An antibody Fv against a STAS domain-containing protein

The surface this antibody covered on the STAS domain-containing protein was mostly helical. An exposed phenylalanine and glutamate faced the heavy chain, while a largely nonpolar stretch, bordered by polar and basic side chains, faced the light chain. All structures and effects on binding were predicted, and nothing was measured.

Target: MVQYLNQQLVVSGKIDFENAEQQYQAGLAIIKKQQSFPLVVDLTELEHGSTLALAVLVQWLRETPKNTGLHFKNVPEKMLKIIQACHLQDDLQMI

Starting Fv: VH: QVQLVQSGAEVKKPGASVKVSCKASGYTSDDSTMHWVRQAPGQGLEWMGWISLSSGKTNFAQIFQGRVTLTRDTSISTAYMDLNRLKSDDTAVYYCARVKEYESDDGDILEDVWGAGTTVTVSS VL: DIQMTQSPSSLSASVGDRVTITCQASQDIIILLNWYQQQPGKAPKLLIYDASNLQTGVPSRFSGSGSGTDFTFTISSLQPEDIGTYYCQQRFVTFTFGGGTKLEIK

Predicted complex (target, then binder):
Amino acid sequence: MVQYLNQQLVVSGKIDFENAEQQYQAGLAIIKKQQSFPLVVDLTELEHGSTLALAVLVQWLRETPKNTGLHFKNVPEKMLKIIQACHLQDDLQMI
Amino acid sequence: QVQLVQSGAEVKKPGASVKVSCKASGYTSDDSTMHWVRQAPGQGLEWMGWISLSSGKTNFAQIFQGRVTLTRDTSISTAYMDLNRLKSDDTAVYYCARVKEYESDDGDILEDVWGAGTTVTVSS
Amino acid sequence: DIQMTQSPSSLSASVGDRVTITCQASQDIIILLNWYQQQPGKAPKLLIYDASNLQTGVPSRFSGSGSGTDFTFTISSLQPEDIGTYYCQQRFVTFTFGGGTKLEIK
């Protein structure tokens, strides 16, 4: 599930093949409504930091001001390994 | 071990419809998707759409929107692909493929299983 | 839908040759790119998933690399049983295939 709470984009549950497009569009709608950046993306409740979940995060990132649009909070350890394997460490601002 | 058994070959006239079935044997999980892919004679693979076996949610390639219907019957572990308003260029082998993603400590593992294909011939 | 441009469309090589096939996505797909082999008269078979992961039971002469939009598939030493058509396929939401590369053995 993707929600706007406490001025943050909050991601909870699992992003899988079935729901990825819906979750992407929900997050994009929140991003398009932002009047200032950066927007914090809170991943604390994200289950199973999969490659597909990372792809959704990166696609959101590409829709924001370059290098300073999104800041990612509480990135799951498994997803950190995938980020390193994809050479995305410099693209994602993790806090 | 999962196997996918597809229905037999079909010969149809233009304007008709076809329904191809795909039965999973040894299937115990409903968290996978069933994909439908076709291949015209001498041509490449063309993805048509997928159906979630658990929820019945579907997604289609743009060129098949409005012509293809994907359904499933979980009680008999069978997925169905209906294609209507058939044209001669719909002559192809139609494959079903089950796709399941697993997590592991080192990343994701992807498994797929393909049916043997169903030949659909559309001729006048 | 994401377009996949695959090249070459066909190639002919000798046993023992190194074979390289490329695939380009119309948008960034990270590493969500698979490689399939289809031998004549058979259903496609997954060889490489998520750009570089070798599927169980696939010989180590097959490999894949790349990320973003540009991907490469390599057979390090071509064998007679490698004849067939090879397809790249993206798996971000949809399952778009490349046009295929027909591999023939001299």
């Amino acid at each position: 599930m993707v929600q706007y709470l406490n001025q943050q984009l909050v991601v909870s549950g699992k992003i899988d093949f079935e729901n990825a497009e819906q979750q992407y569009q929900a997050g994009l709608a929140i991003i398009k409504k932002q009047q200032s950046f950066p927007l914090v993306v809170d991943l604390t409740e994200l289950e199973h930091g999969s490659t597909l979940a990372l792809a959704v995060l990166v696609q959101w990132l590409r829709e924001t001001p370059k290098n300073t649009g999104l800041h990612f909070k509480n990135v799951p350890e498994k997803m950190l390994k995938i980020i390193q394997a994809c050479h995305l460490q410099d693209d994602l601002q993790m806090i | 071990q999962v196997q996918l058994v597809q229905s037999g070959a079909e010969v149809k006239k233009p304007g008709a419809s076809v329904k191809v079935s795909c039965k999973a044997s040894g299937y115990t999980s409903d968290d996978s998707t069933m994909h439908w892919v076709r291949q015209a004679p001498g041509q490449g693979l063309e993805w048509m759409g997928w159906i979630s076996l658990s929820s019945g949610k579907t997604n289609f390639a743009q060129i098949f929107q409005g012509r293809v219907t994907l359904t499933r019957d979980t009680s008999i572990s069978t997925a169905y692909m209906d294609l209507n308003r058939l044209k001669s260029d719909d002559t192809a082998v139609y494959y079903c493929a089950r796709v399941k993603e697993y997590e592991s400590d080192d990343g994701d593992i992807l498994e797929d299983v393909w049916g043997a294909g169903t030949t659909v011939t559309v001729s006048s | 839908d994401i377009q996949m441009t695959q090249s070459p469309s066909s190639l002919s090589a000798s046993v023992g040759d190194r074979v390289t096939i490329t695939c380009q996505a119309s948008q960034d797909i990270i590493i969500l790119l698979n490689w399939y082999q289809q031998q004549p008269g058979k259903a496609p078979k997954l060889l490489i998933y998520d750009a570089s992961n070798l599927q169980t039971g696939v010989p180590s002469r097959f490999s894949g690399s790349g990320s973003g939009t540009d991907f490469t598939f390599t057979i390090s030493s071509l064998q007679p049983e490698d004849i067939g058509t090879y397809y790249c396929q993206q798996r971000f939401v949809t399952f778009t295939f490349g046009g295929g590369t027909k591999l023939e053995i001299k």

Numbering is sequential along each chain. Antibody residues are marked heavy or light, and the rest belong to the target. Each mutant was built on and compared with the baseline, the best design up to that point.

The first mutant combined heavy S32Y, at a position with no steady target contact, and light I30V, where isoleucine lay against Ala55 and Val58. Predicted binding was improved, and both substitutions entered the baseline. The valine kept those contacts, the tyrosine made none, and light Phe95 lost its packing on Phe17, so the contacts did not explain the gain.

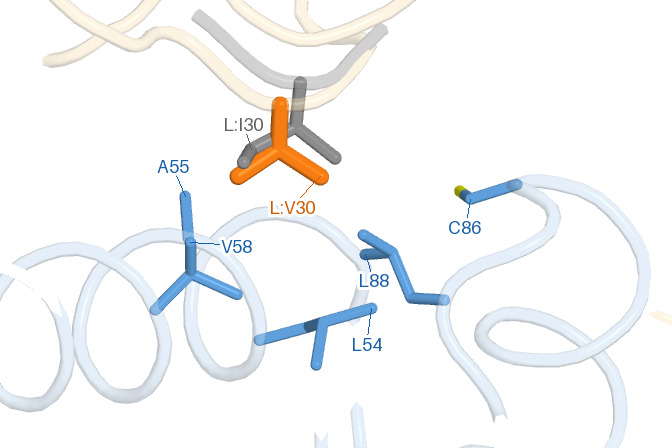
Light I30V near Ala55 and Val58, with the old side chain gray, the new one orange and target residues blue. Here and below, any dashes link polar atoms that lie close in one sampled model; only those that persist from model to model count as bonds in the text.

Heavy S52R replaced a serine hydrogen-bonded to Glu18, and light F92T a ring resting on Leu52, Ala55, Val56 and Gln59. This pair reduced predicted binding. The arginine formed a salt bridge with Glu18, but the threonine only grazed Phe17 and Leu52, and heavy Glu103 lost its bridge to Lys78. An exposed ion pair may have been poor compensation for lost nonpolar packing.

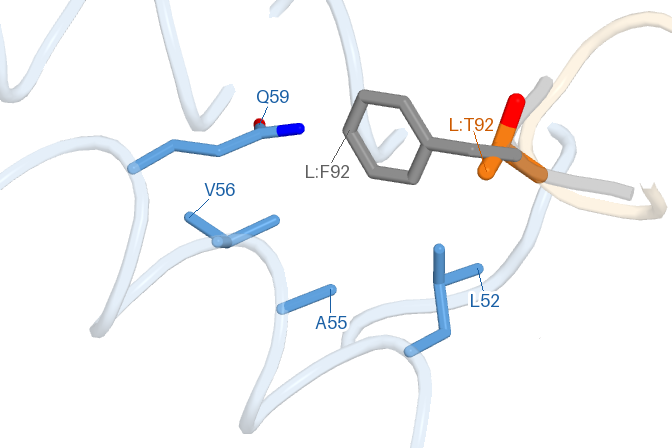
Light F92T with Leu52, Ala55, Val56 and Gln59.

Heavy E101Y changed a residue without steady contacts, while light L32A shortened a leucine touching Thr51, Leu52 and Ala55. Predicted binding was reduced. The tyrosine reached Phe17, but the alanine made no lasting contact, and heavy Lys57 lost its hydrogen bond to the Glu18 backbone. Uncovering the helix was a likely cost.

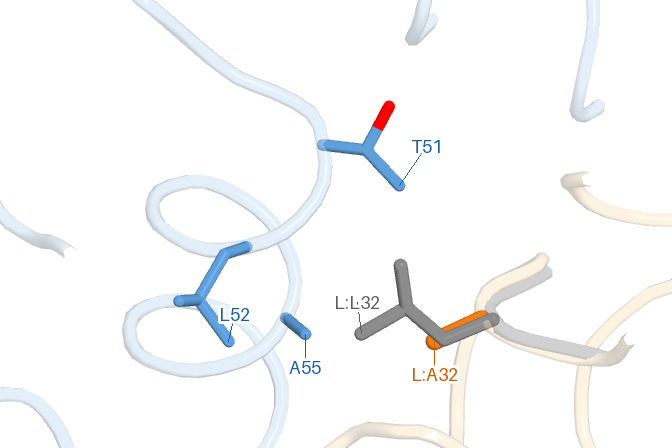
Light L32A with Thr51, Leu52 and Ala55.

Heavy D108N neutralized an aspartate that, in this baseline, lightly touched Ser50, Thr51 and Lys78. With it came light V30K, at the contact with Ala55 and Val58. Predicted binding was greatly reduced, and the complex could not be modelled with confidence. Removing an acid near Lys78 or putting a charge against nonpolar residues could each have been responsible.

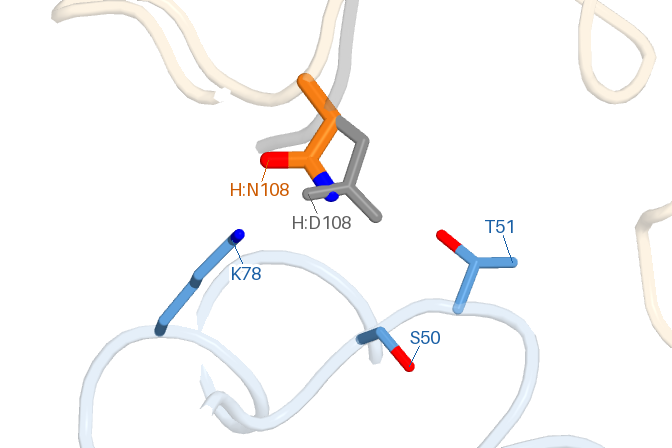
Heavy D108N with Ser50, Thr51 and Lys78, laid onto the baseline pose.

Heavy E103Y replaced a glutamate that bonded to His48 and paired with Lys78. Light F92Y added a hydroxyl to the ring on Leu52, Ala55, Val56 and Gln59. Predicted binding was essentially unchanged, and neither was retained. Light Tyr92 kept the same partners and heavy Tyr103 lay against His48 and Ser50, suggesting that packing could stand in for the glutamate's polar bonds.

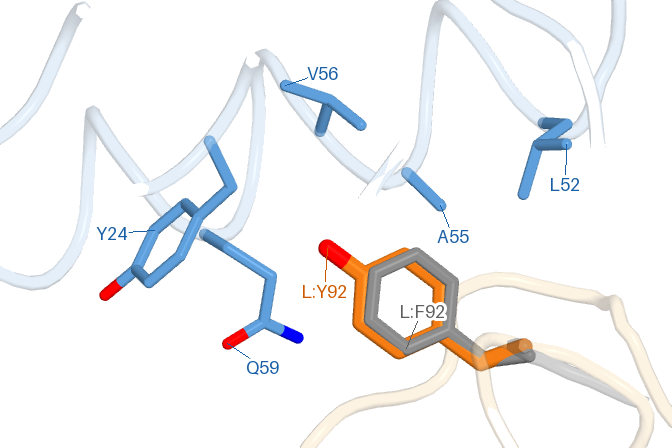
Light F92Y with Tyr24, Leu52, Ala55, Val56 and Gln59.

Heavy S54F and S55L enlarged two serines, the first grazing Glu18 and the second hydrogen-bonded to it. The result was a large reduction in predicted binding, with no reliable placement of the antibody. Bulky nonpolar groups probably crowded the carboxylate while depriving it of a hydrogen-bond donor.

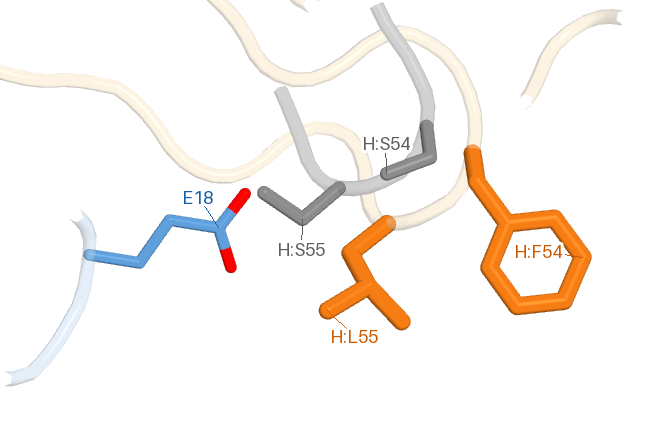
Heavy S54F and S55L beside Glu18.

Light I31Y altered the contact with Thr51 and Cys86, and light F92N removed the ring from Leu52, Ala55, Val56 and Gln59. Predicted binding was sharply reduced, and the binding geometry was uncertain. The tyrosine may have been too large, or the asparagine too polar for the helix face.

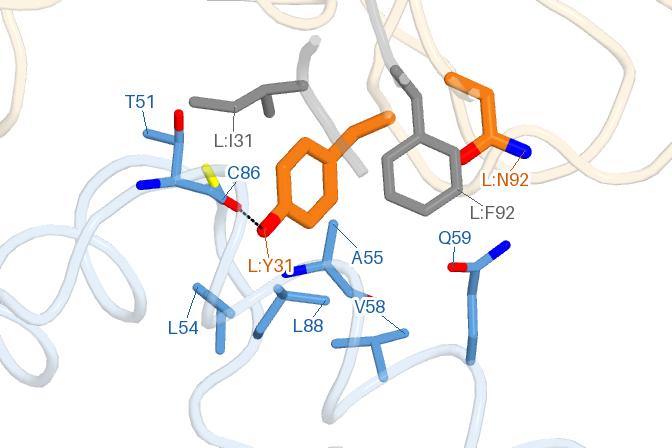
Light I31Y and F92N with Thr51, Ala55, Gln59, Cys86 and neighbors.

Heavy E103P removed the glutamate's bonds to His48 and Lys78, while light V93F enlarged a valine that only brushed Phe17, Ala20 and Glu21. Together they improved predicted binding and were carried forward. The phenylalanine settled against Ala20, Glu21 and Tyr24, light Phe95 regained Phe17, and the proline just touched His48 and Lys78. The ring plausibly covered unused surface, though proline may also have helped by stiffening its loop.

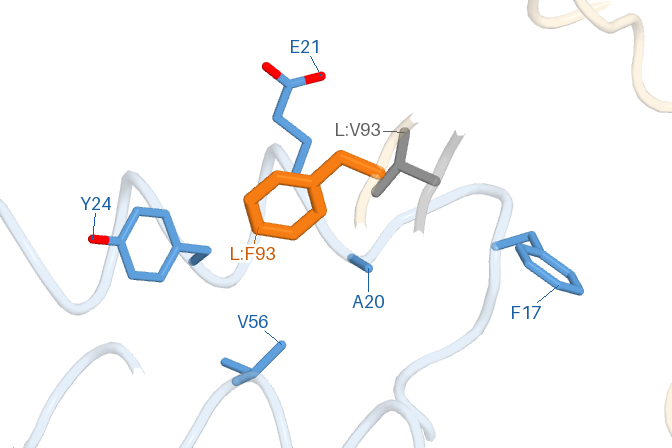
Light V93F with Phe17, Ala20, Glu21, Tyr24 and Val56.

Heavy D105T, at a glancing contact with Lys81, was paired with light I31Y, where isoleucine still touched Thr51 and Cys86. Predicted binding was reduced. The tyrosine hydrogen-bonded to the backbone of Thr51 and Ala55 and extended to Leu54 and Leu88, while the threonine grazed Lys78. Light Leu32 lost Thr51, however, so the ring may have displaced good packing. Losing an acid near the lysines could also have mattered.

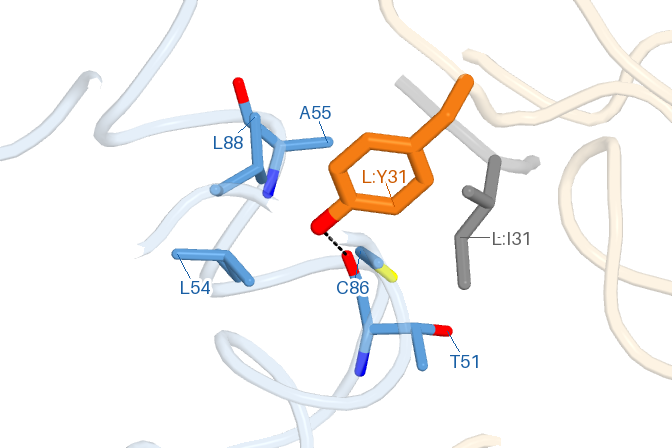
Light I31Y with Thr51, Leu54, Ala55, Cys86 and Leu88.

Heavy E101Y, replacing a glutamate now brushing Phe17, was combined with light F92L at the contact with Leu52, Ala55, Val56 and Gln59. Predicted binding was improved, and this mutant became the baseline. The tyrosine had no steady contact and the leucine kept only Gln59, but new hydrogen bonds joined the heavy Ser104 backbone to Lys78 and light Gln27 to Gln59. The loops may have settled more favorably. The gain also pointed toward light L32A as the liability in the earlier mutant containing heavy E101Y.

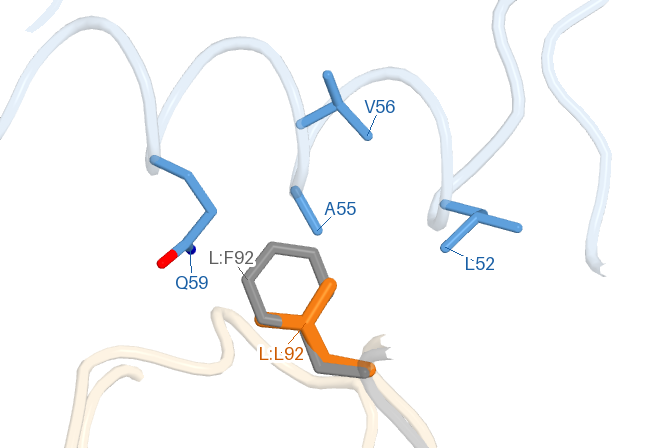
Light F92L with Leu52, Ala55, Val56 and Gln59.

Heavy G107V added a side chain at the fringe of Lys78, and light I31L swapped isomers against Thr51 and Cys86. With predicted binding about unchanged, the baseline stood. Both new residues kept the old contacts, consistent with light position 31 accepting either medium aliphatic shape.

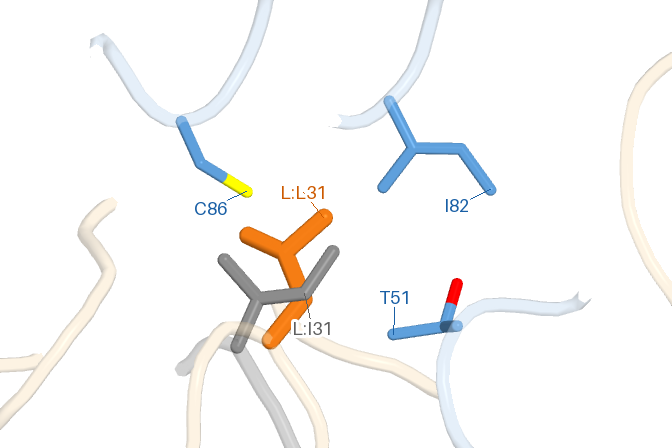
Light I31L with Thr51, Ile82 and Cys86.

Heavy W50M removed the indole lying on Phe17 and Glu18, and light L32Y enlarged the leucine on Thr51, Leu52 and Ala55. Predicted binding was greatly reduced, and no dependable arrangement emerged. Methionine lacks the indole's broad flat face, and tyrosine may have overfilled a close fit against the helix.

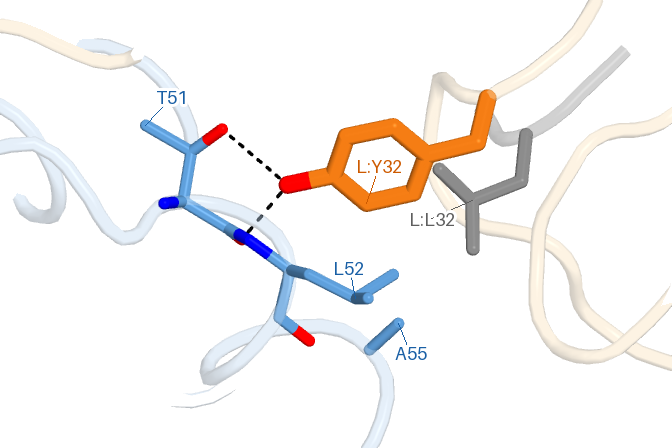
Light L32Y with Thr51, Leu52 and Ala55.

Heavy W50Y put a smaller ring at the contact with Phe17 and Glu18, and heavy S52K replaced a serine that by now scarcely touched Glu18. Again predicted binding was greatly reduced. The tyrosine held only Phe17. The lysine formed a salt bridge with Glu18, but heavy Ser55 lost its hydrogen bond there and heavy Asp108 its bridge to Lys78. The added charge apparently could not make up for the disturbed contacts.

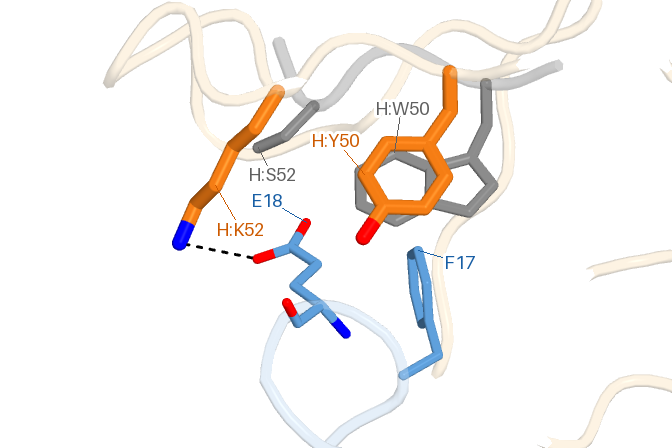
Heavy W50Y and S52K with Phe17 and Glu18.

Heavy D105E lengthened an acid skirting Lys78 and Lys81, while light I31N made the contact with Thr51 and Cys86 polar. The mutant showed reduced predicted binding. The glutamate grazed only Lys81, and the asparagine kept Cys86 but lost Thr51. Although light Val30 and Ser67 also reached Cys86, an amide probably suited this site less well than a hydrocarbon.

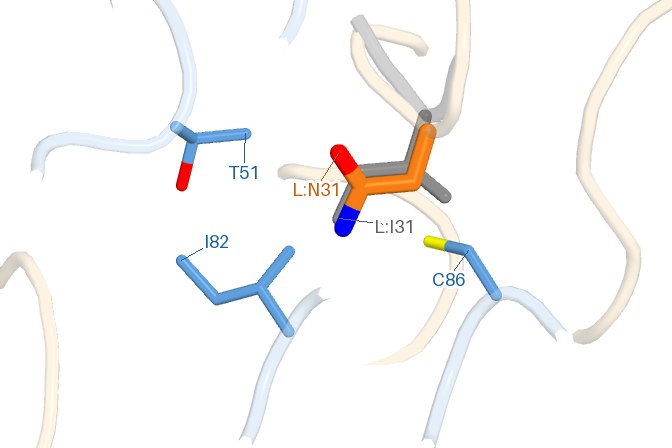
Light I31N with Thr51, Ile82 and Cys86.

Heavy D108S removed an aspartate that now lay against Ser50, hydrogen-bonded to the Thr51 backbone and paired with Lys78. Light D50L replaced another, in marginal contact with Thr51. Predicted binding was reduced. The leucine packed against Thr51, but the serine made no steady contact, and the loss of a carboxylate serving several partners was the likelier cause.

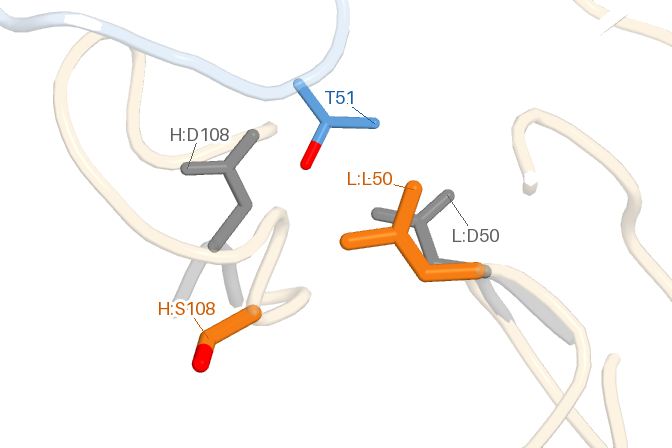
Heavy D108S and light D50L near Thr51, with the baseline antibody laid onto the mutant's pose.

Light V30A trimmed the contact with Ala55 and Val58, and light L92A the contact with Gln59. A large reduction in predicted binding followed, with the antibody's position left in doubt. Two methyl groups probably covered too little of the helix.

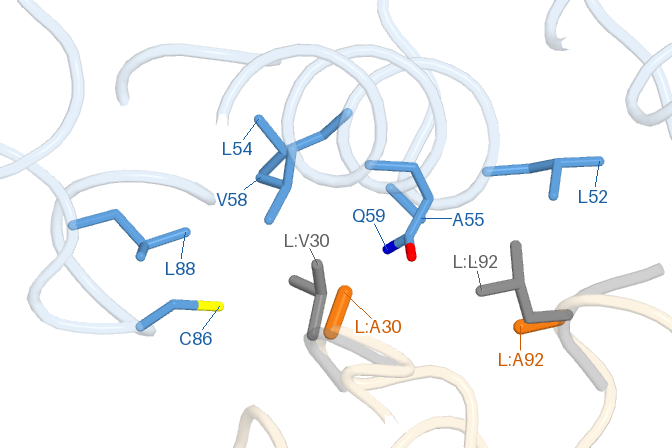
Light V30A and L92A with Ala55, Val58, Gln59 and neighbors, laid onto the baseline pose.

The best design carried heavy S32Y, E101Y and E103P with light I30V, F92L and V93F. Its predicted binding was greatly improved over the start, and its modelled interface was moderately confident.

Final Fv: VH: QVQLVQSGAEVKKPGASVKVSCKASGYTSDDYTMHWVRQAPGQGLEWMGWISLSSGKTNFAQIFQGRVTLTRDTSISTAYMDLNRLKSDDTAVYYCARVKYYPSDDGDILEDVWGAGTTVTVSS VL: DIQMTQSPSSLSASVGDRVTITCQASQDIVILLNWYQQQPGKAPKLLIYDASNLQTGVPSRFSGSGSGTDFTFTISSLQPEDIGTYYCQQRLFTFTFGGGTKLEIK

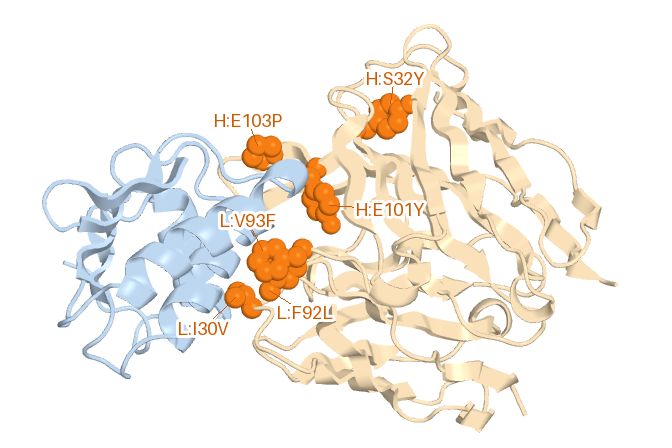
The final complex, with the target pale blue, the antibody pale orange and the side chains that differ from the start as orange spheres.

Because substitutions came in pairs, individual preferences remained inferences. Around Phe17 and Glu18, the predictions favored the broad ring of heavy Trp50 and small polar residues at heavy positions 52, 54 and 55, with heavy Lys57 bonding to the Glu18 backbone. At Ser50, Thr51 and Lys78 they favored the carboxylate of heavy Asp108, whereas heavy positions 101 and 103 did not need their acids.

Along the helix from Thr51 to Gln59 and at neighboring Cys86, the predictions favored medium aliphatic side chains at light positions 30, 31 and 32, and leucine or an aromatic ring at light 92. Light Asp28 paired with Arg62 at the rim, and a ring at light 93 covered Ala20, Glu21 and Tyr24. The changes to avoid were shrinking the light chain's nonpolar contacts to alanine or small polar residues, adding a charge at light 30 or a ring at light 31 or 32, and crowding Glu18, even with a side chain that offered a salt bridge.